# Substitutions in a minibinder against a Rhipicephalus appendiculatus lipocalin

The target was a lipocalin from Rhipicephalus appendiculatus.

Target sequence: MVKATYSTDPVWGNDFTCLSVVADDYNEDEKSVEAGFLFMNTDEPVYQIAYEKVTAVKMYGYNKENALKYETEDGSLLTDVLAFSDDNCDVIYVPGTDGREEGYELWAKDYKNVPDSCLEKFNEYAAGRQIRDVFTDDCIPE

Starting minibinder sequence: MSEKLEEYLDELMDLVEEFFGDDPEAMEYFESAKDVKELILRIMKYIAKNVLPKIDSEDQEEQVQKIINALMKLNVEYFKEN

Backbone model:
């Protein structure tokens, strides 16, 4: 995750930073991937791991999968909305439900080389909100 | 594979062997990975599901944290090239 408009999440914790994901091959039959997440937060300022199944679902009456669903360790189901996606980046909408802060996040393959089109698209959705860098050079362990 | 990627992979696997060396099931699971991405995923999964819930000493926490840091370095370097 390169940028976000929010800072606290029930999964990632308070003021989370350095959030990255590794995803296994997409399972077409289940419409899901298994994914590993690495992140930090202010409660535990060392790297943490989450490993979760992420499922593509249909929402808002669309005829194609446009959202991601995943289960937390305590059995809660969280849903993120795919606001924009191309080969270079994803813009995700986080609904302000289930104790989550409403906002937007930008994912890209390389935090140092985010295409301008991705930044423009994210800034369009994030208009008027505070934007923070989530993954920076400070995230790389010595 | 780049020189930096190889270095981080070697560092990771040294730490993994130090911690998991007495667990042949875990080592077989890791060593049978087909590529670097699958290796990263398998180690992450095993730590998240089997290690973290059972960890009960400061020494184990420190060793696991070294593995997680090595995973992060490898992950960043891998996805720059892929």
């Amino acid at each position: 995750m390169v940028k976000a408009t929010y800072s606290t999440d029930p999964v990632w914790g308070n003021d989370f930073t350095c959030l990255s994901v590794v995803a296994d091959d997409y399972n077409e039959d289940e419409k899901s991937v298994e994914a590993g997440f690495l992140f930090m937060n202010t409660d535990e300022p060392v790297y943490q791991i989450a490993y979760e199944k992420v499922t593509a679902v249909k929402m808002y009456g669309y005829n194609k999968e446009n959202a991601l669903k995943y289960e937390t360790e305590d059995g809660s189901l969280l849903t993120d909305v795919l606001a924009f996606s191309d080969d270079n980046c994803d813009v995700i909408y986080v609904p302000g439900t289930d104790g989550r802060e409403e906002g937007y996040e930008l994912w890209a393959k390389d935090y140092k080389n985010v295409p301008d089109s991705c930044l423009e698209k994210f800034n369009e959705y994030a208009a008027g909100r505070q934007i923070r860098d989530v993954f920076t050079d400070d995230c790389i362990p010595e | 594979m780049s020189e930096k990627l190889e270095e981080y992979l070697d560092e990771l696997m040294d730490l993994v062997e130090e911690f998991f060396g007495d667990d042949p099931e875990a080592m077989e699971y890791f060593e049978s990975a087909k590529d670097v991405k699958e290796l990263i995923l398998r180690i992450m999964k095993y730590i998240a599901k089997n290690v973290l819930p059972k960890i009960d000493s400061e020494d184990q926490e420190e060793q696991v944290q070294k593995i997680i840091n090595a995973l992060m370095k490898l992950n960043v370097e891998y996805f720059k090239e892929n």

All structures and outcomes described here were computed, and none was measured in the laboratory.

1. The first round tried Leu41Met+Lys45Leu in the binder's third helix. Leu41 had rested on target Val22, Ala23 and Asp24, while Lys45 had formed a salt bridge with target Glu34 and lain against Tyr51. As a result of the pair, a great deal of predicted affinity was lost, and the starting sequence remained the working design. Met41 kept the old contacts and reached target Glu34, but Leu45 held only Tyr51, and binder Lys37 lost its salt bridge to target Asp25. The missing charge pairs were a likely cause, though neither substitution was tested alone.

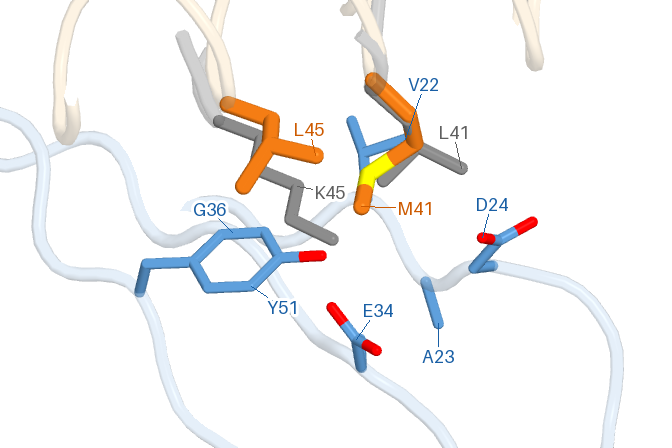
Leu41Met+Lys45Leu, with old side chains in gray, new ones in orange, and target residues including Val22, Asp24, Glu34 and Tyr51 in blue. In every panel, a dashed line is a polar contact in that particular model; some don't hold up in repeat predictions, and the text doesn't count them.

2. Lys49Tyr changed a third-helix residue that had leaned on target Tyr51 and hydrogen-bonded to its backbone. Computed against the working design, the outcome was flat for binding, and Lys49 stayed. Tyrosine made the same contacts, which suggested that an aromatic ring offered nothing here beyond what the long lysine side chain supplied.

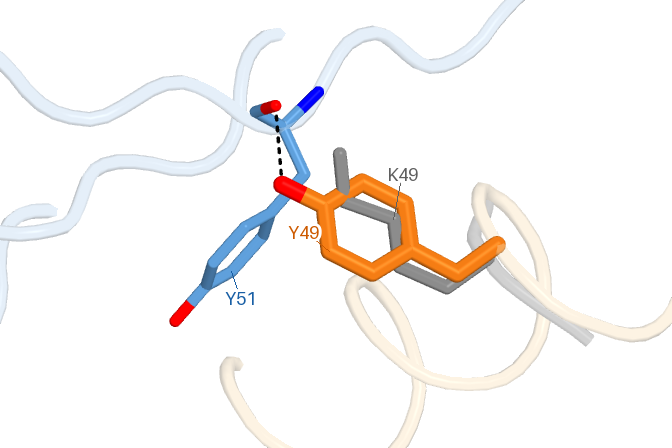
Lys49Tyr beside target Tyr51.

3. Lys37Val+Lys73Phe replaced the third-helix lysine paired with target Asp25 and a fourth-helix lysine lying on target Pro141. Together they made the binder bind worse in the prediction, and neither was kept. Val37 only grazed target Val22 and Ala23, and Phe73 found no partner beyond Pro141. Some other packing also disappeared, including that of binder Met72 on target Leu38. The lost salt bridge plausibly mattered, but the phenylalanine could have shared the blame.

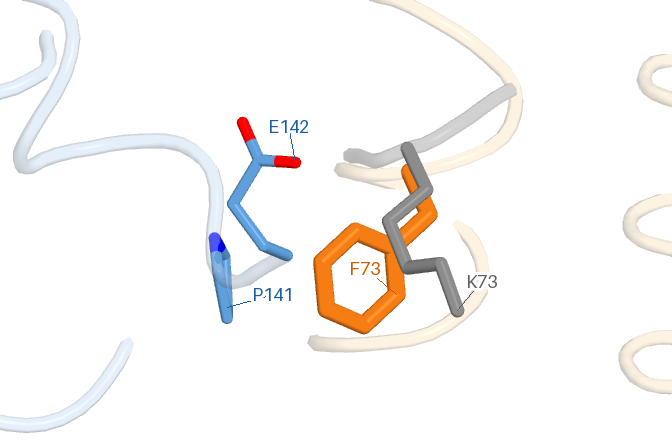
Lys73Phe beside target Pro141 and Glu142.

4. Lys37Arg returned to the binder lysine that bridged to target Asp25. As a variant of the working design, it was predicted to be about equally effective and was not adopted. Arginine preserved the bridge and added a hydrogen bond to the backbone of target Ala23, while binder Val76 and Phe79 slipped off target Phe135 and Val22, respectively. Either positive side chain appeared to suit this acidic spot.

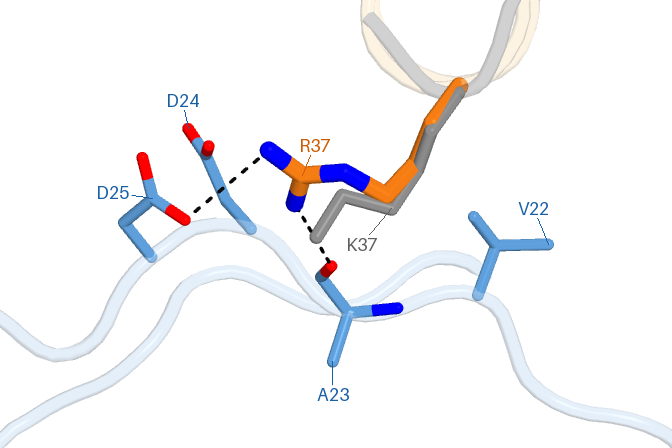
Lys37Arg with target Val22, Ala23, Asp24 and Asp25.

5. Asn69Tyr altered a fourth-helix residue that had touched target Pro141. Predicted affinity was neither gained nor lost as a result, so Asn69 remained. The ring reached target Tyr47 as well as Pro141, but binder Met72 and Lys73 lost touch with that proline. The larger residue seemed to redistribute the packing without improving it.

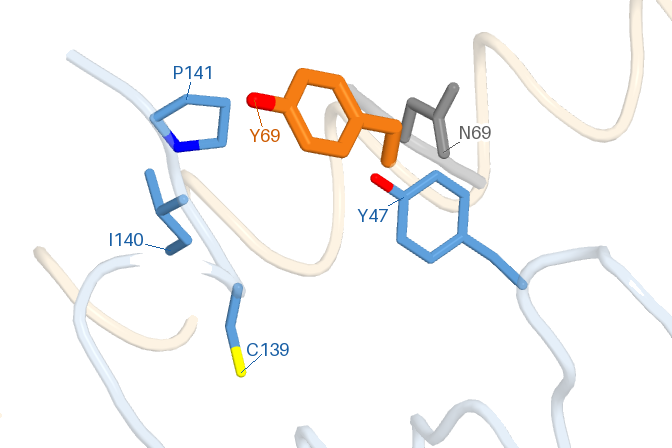
Asn69Tyr with target Tyr47, Cys139, Ile140 and Pro141.

6. Leu41Lys+Asn75Tyr changed the leucine over target Val22, Ala23 and Asp24, and a fourth-helix asparagine hydrogen-bonded to target Ser20. The computed outcome was strongly negative for binding, and the working design stood. Lys41 formed a salt bridge with target Asp24, and Tyr75 spread over target Ser20, Val21 and Val22, bonding to the Val21 backbone. However, the Ser20 hydrogen bond vanished, as did the bridge from binder Lys37 to target Asp25 and the contact of binder Met44 with target Phe37. A charge in a packed position or a bulky ring in a small polar site might have unsettled the interface.

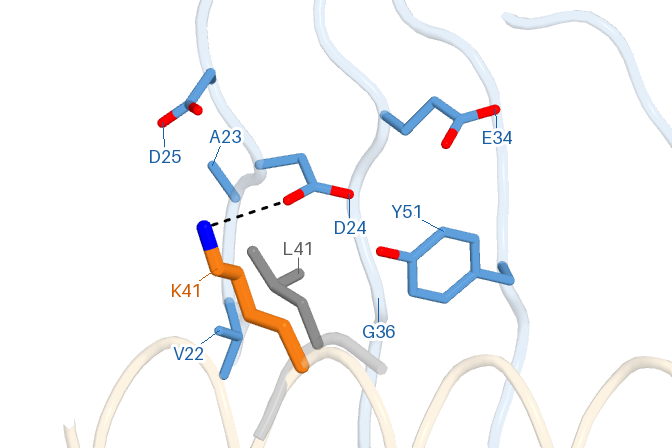
Leu41Lys among target residues including Val22, Asp24, Asp25 and Glu34.

7. Asn75Asp placed an acid at the binder position that hydrogen-bonded to target Ser20. In the model it made the binder bind no differently, and it was not carried forward. Aspartate kept the bond, suggesting that a short polar side chain served here with or without a charge.

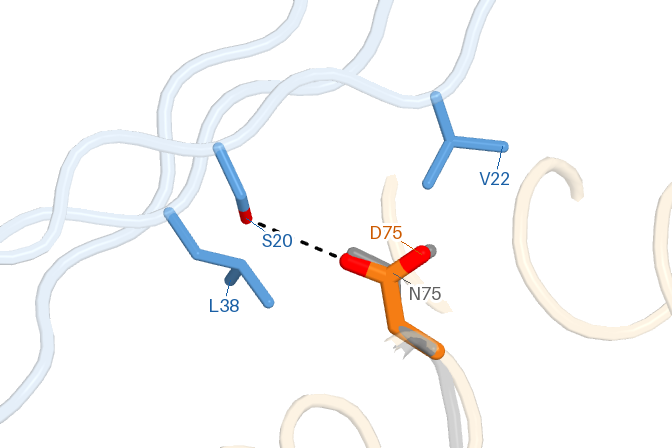
Asn75Asp with target Ser20, Val22 and Leu38.

8. Lys34Arg+Lys80Arg exchanged a loop lysine that had bridged to target Asp25 and a fourth-helix lysine near the like charge of target Lys112. The variant was predicted to bind about as well as the working design, which was retained. Arg34 made no lasting contact with the target. Arg80 gained a salt bridge to target Asp110 but stayed close to Lys112. Either a gain had offset a loss, or neither change mattered much.

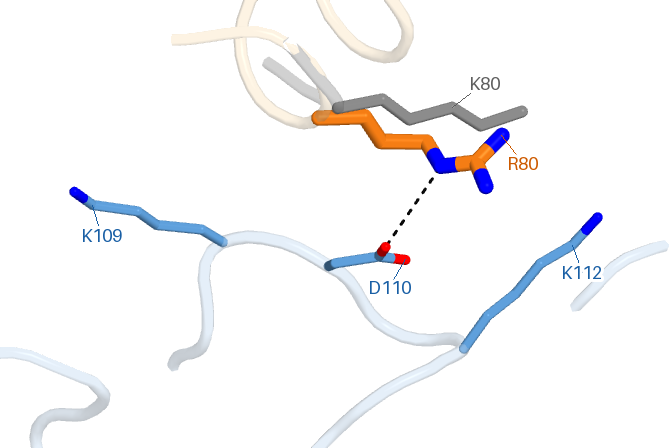
Lys80Arg with target Lys109, Asp110 and Lys112.

9. Lys34Arg was then made alone, again replacing the loop lysine paired with target Asp25. Modelled affinity was essentially unchanged as a result, and Lys34 stayed. Arg34 again had no stable partner, so this loop salt bridge appeared dispensable. By inference, Arg80 had also contributed little in the previous round.

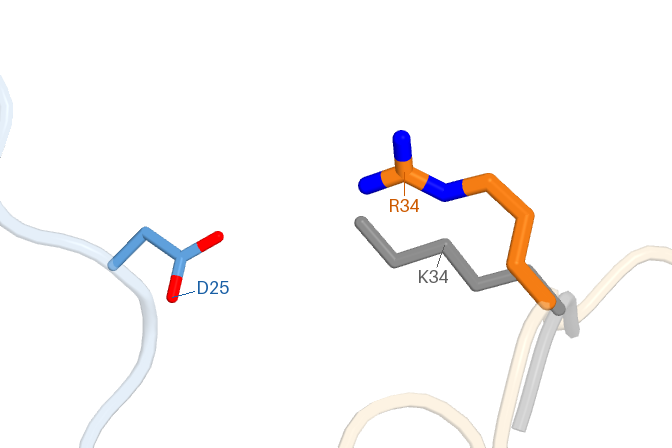
Lys34Arg and target Asp25.

10. Lys45Phe replaced the binder lysine that paired with target Glu34 and lay along Tyr51. Computed against the working design, the outcome was negative for binding, and the substitution was dropped. The ring still met target Tyr51 but could not form the salt bridge, and binder Lys49 lost its hold on that tyrosine. Hydrophobic contact alone apparently could not replace a side chain offering both an aliphatic stem and a charged tip.

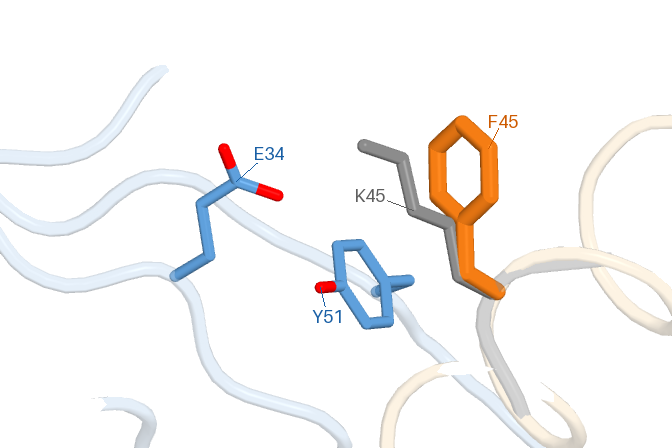
Lys45Phe with target Glu34 and Tyr51.

11. Ile68Ala shortened a fourth-helix residue seated against target Tyr47 and Ile49. It made the binder bind better in the prediction and entered the working design. Alanine touched the same residues, while binder Gln65 lost its hydrogen bond to the target Tyr47 backbone and binder Val76 left target Phe135. These contacts did not explain the gain. Possibly the β-branched isoleucine had fitted awkwardly, or alanine better supported the helix.

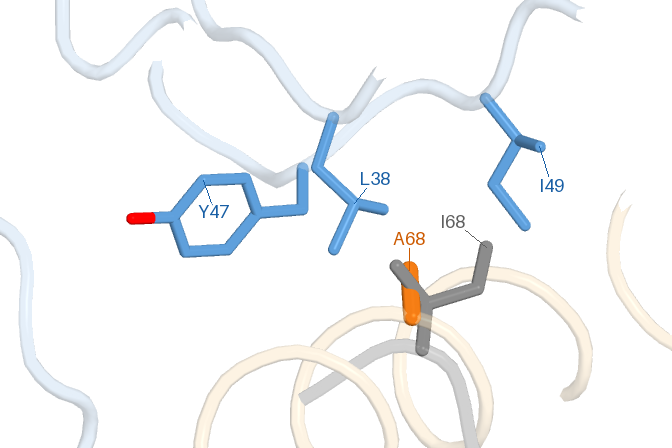
Ile68Ala with target Leu38, Tyr47 and Ile49.

12. Phe79Gln changed a residue near the end of the fourth helix whose ring had rested on target Val22. As a variant of the working design, it was a stronger predicted binder and was carried forward. Gln79 had no persistent contact with the target, so no new interaction accounted for the result. A polar residue may simply have suited this edge position better than a large ring.

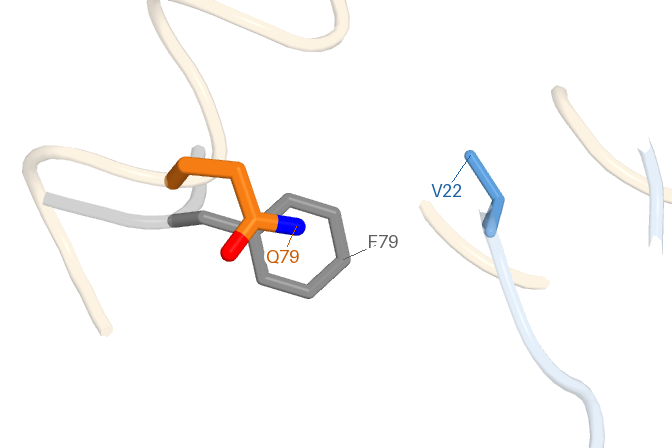
Phe79Gln and target Val22.

13. Lys45Trp+Ala48Ile enlarged two third-helix residues that touched target Tyr51, with Lys45 also bridging to target Glu34. As a result, predicted affinity was lost, and the pair was discarded. Trp45 stayed on target Tyr51 and Ile48 extended across Ile49, Ala50 and Tyr51, but the salt bridge was gone. That loss matched the leucine and phenylalanine variants at position 45 and was a likely cause, although crowding by Ile48 could not be excluded.

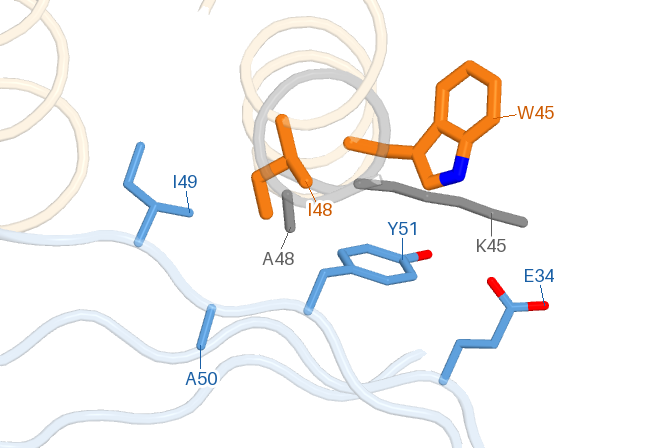
Lys45Trp+Ala48Ile with target Glu34, Ile49, Ala50 and Tyr51.

14. Ala68Gln+Met72Gln put two amides on the fourth helix. Ala68 had touched target Tyr47 and Ile49, and Met72 had sat among target Leu38, Tyr47, Phe135 and Pro141. The computed outcome was positive for binding, and both joined the working design. Each glutamine kept its predecessor's packing. Gln68 added a hydrogen bond to the target Tyr47 backbone, and Gln72 bonded to target Ser20, Tyr47 and the Cys18 backbone. Elsewhere, binder Lys49 paired with target Glu73, and binder Asn75 bonded to target Ser20 and the Val21 backbone. The amides probably satisfied polar groups within an otherwise hydrophobic patch, though the credit could not be divided between them.

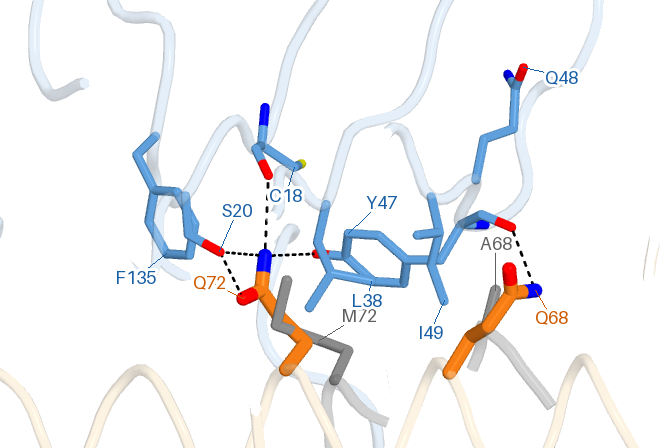
Ala68Gln+Met72Gln among target residues including Cys18, Ser20, Leu38, Tyr47, Ile49 and Phe135.

15. Met44Gly removed a third-helix side chain that had covered target Gly36, Phe37, Leu38 and Ile49. It made the binder bind far worse in the model, so Met44 was retained. Glycine offered only a backbone hydrogen bond to target Tyr51. Binder Ile47 and Gln68 came off target Ile49, and binder Asp35 and Glu38 ended up near the like charges of target Asp25 and Asp24. Emptying this central hydrophobic site probably shifted the binder, and glycine may also have loosened the helix.

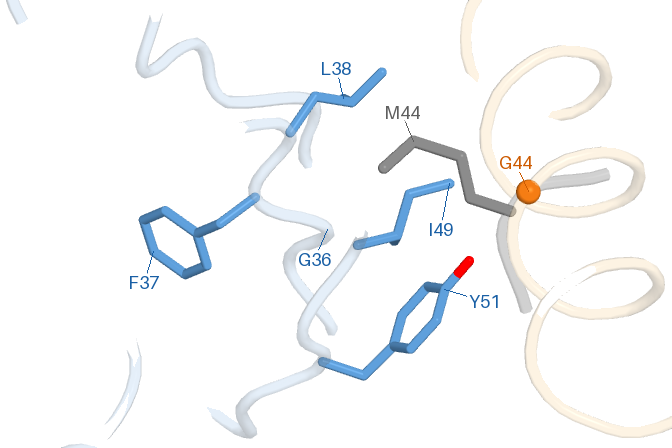
Met44Gly with target Gly36, Phe37, Leu38, Ile49 and Tyr51.

16. Lys37Val+Leu71Gln replaced the lysine paired with target Asp25 and a fourth-helix leucine that had only brushed target Leu38 and Ile49. The variant was predicted to be a much weaker binder and was set aside. Val37 rested on target Val22 without the salt bridge, Gln71 scarcely reached target Leu38, and binder Lys49 parted from target Glu73. Both rounds containing Lys37Val had fared poorly, which pointed to the lost charge without isolating it. Gln71 might also have disturbed the binder's own core.

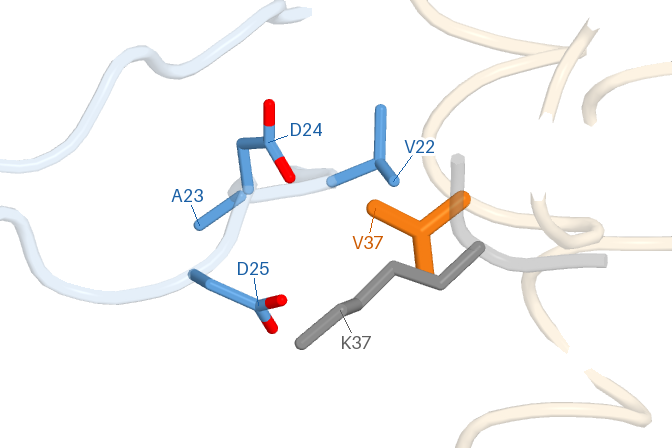
Lys37Val with target Val22, Ala23, Asp24 and Asp25.

The best design overall came from round 14 and differed from the start by Ile68Gln+Met72Gln+Phe79Gln. It was predicted to bind far better than the starting design, and its interface was modelled with confidence.

Final sequence: MSEKLEEYLDELMDLVEEFFGDDPEAMEYFESAKDVKELILRIMKYIAKNVLPKIDSEDQEEQVQKIQNALQKLNVEYQKEN

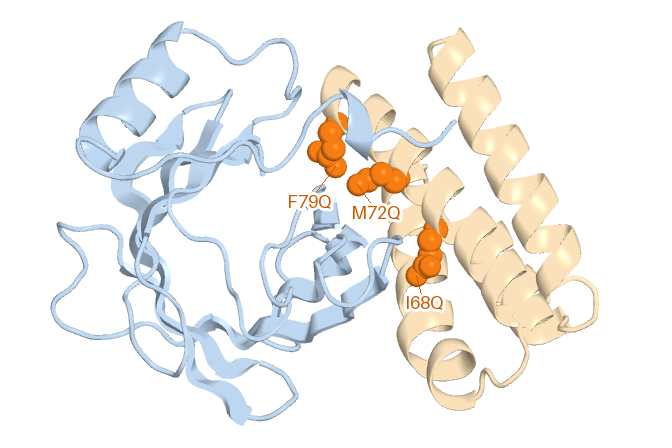
The whole final complex, with the target in pale blue, the binder in pale orange and the side chains that differed from the start as orange spheres.

On the binder's third helix, the predictions favored a hydrophobic center flanked by positive charges. Met44 covered the target strands around Leu38 and Ile49, with Ile40 and Leu41 on target Val22. Position 45 did best as a lysine facing target Glu34, and position 37 accepted lysine or arginine opposite target Asp25.

On the fourth helix, they favored side chains that could both pack and hydrogen-bond, namely the glutamine pair at 68 and 72 around target Tyr47. A short polar residue at 75 served target Ser20, and glutamine was preferred to phenylalanine at 79. The predictions argued against stripping the side chain from position 44 or trading Lys45 for a hydrophobic residue. On the weaker evidence of paired substitutions, they also disfavored valine at 37, and lysine at 41 combined with tyrosine at 75. No variant that introduced an aromatic ring improved predicted binding.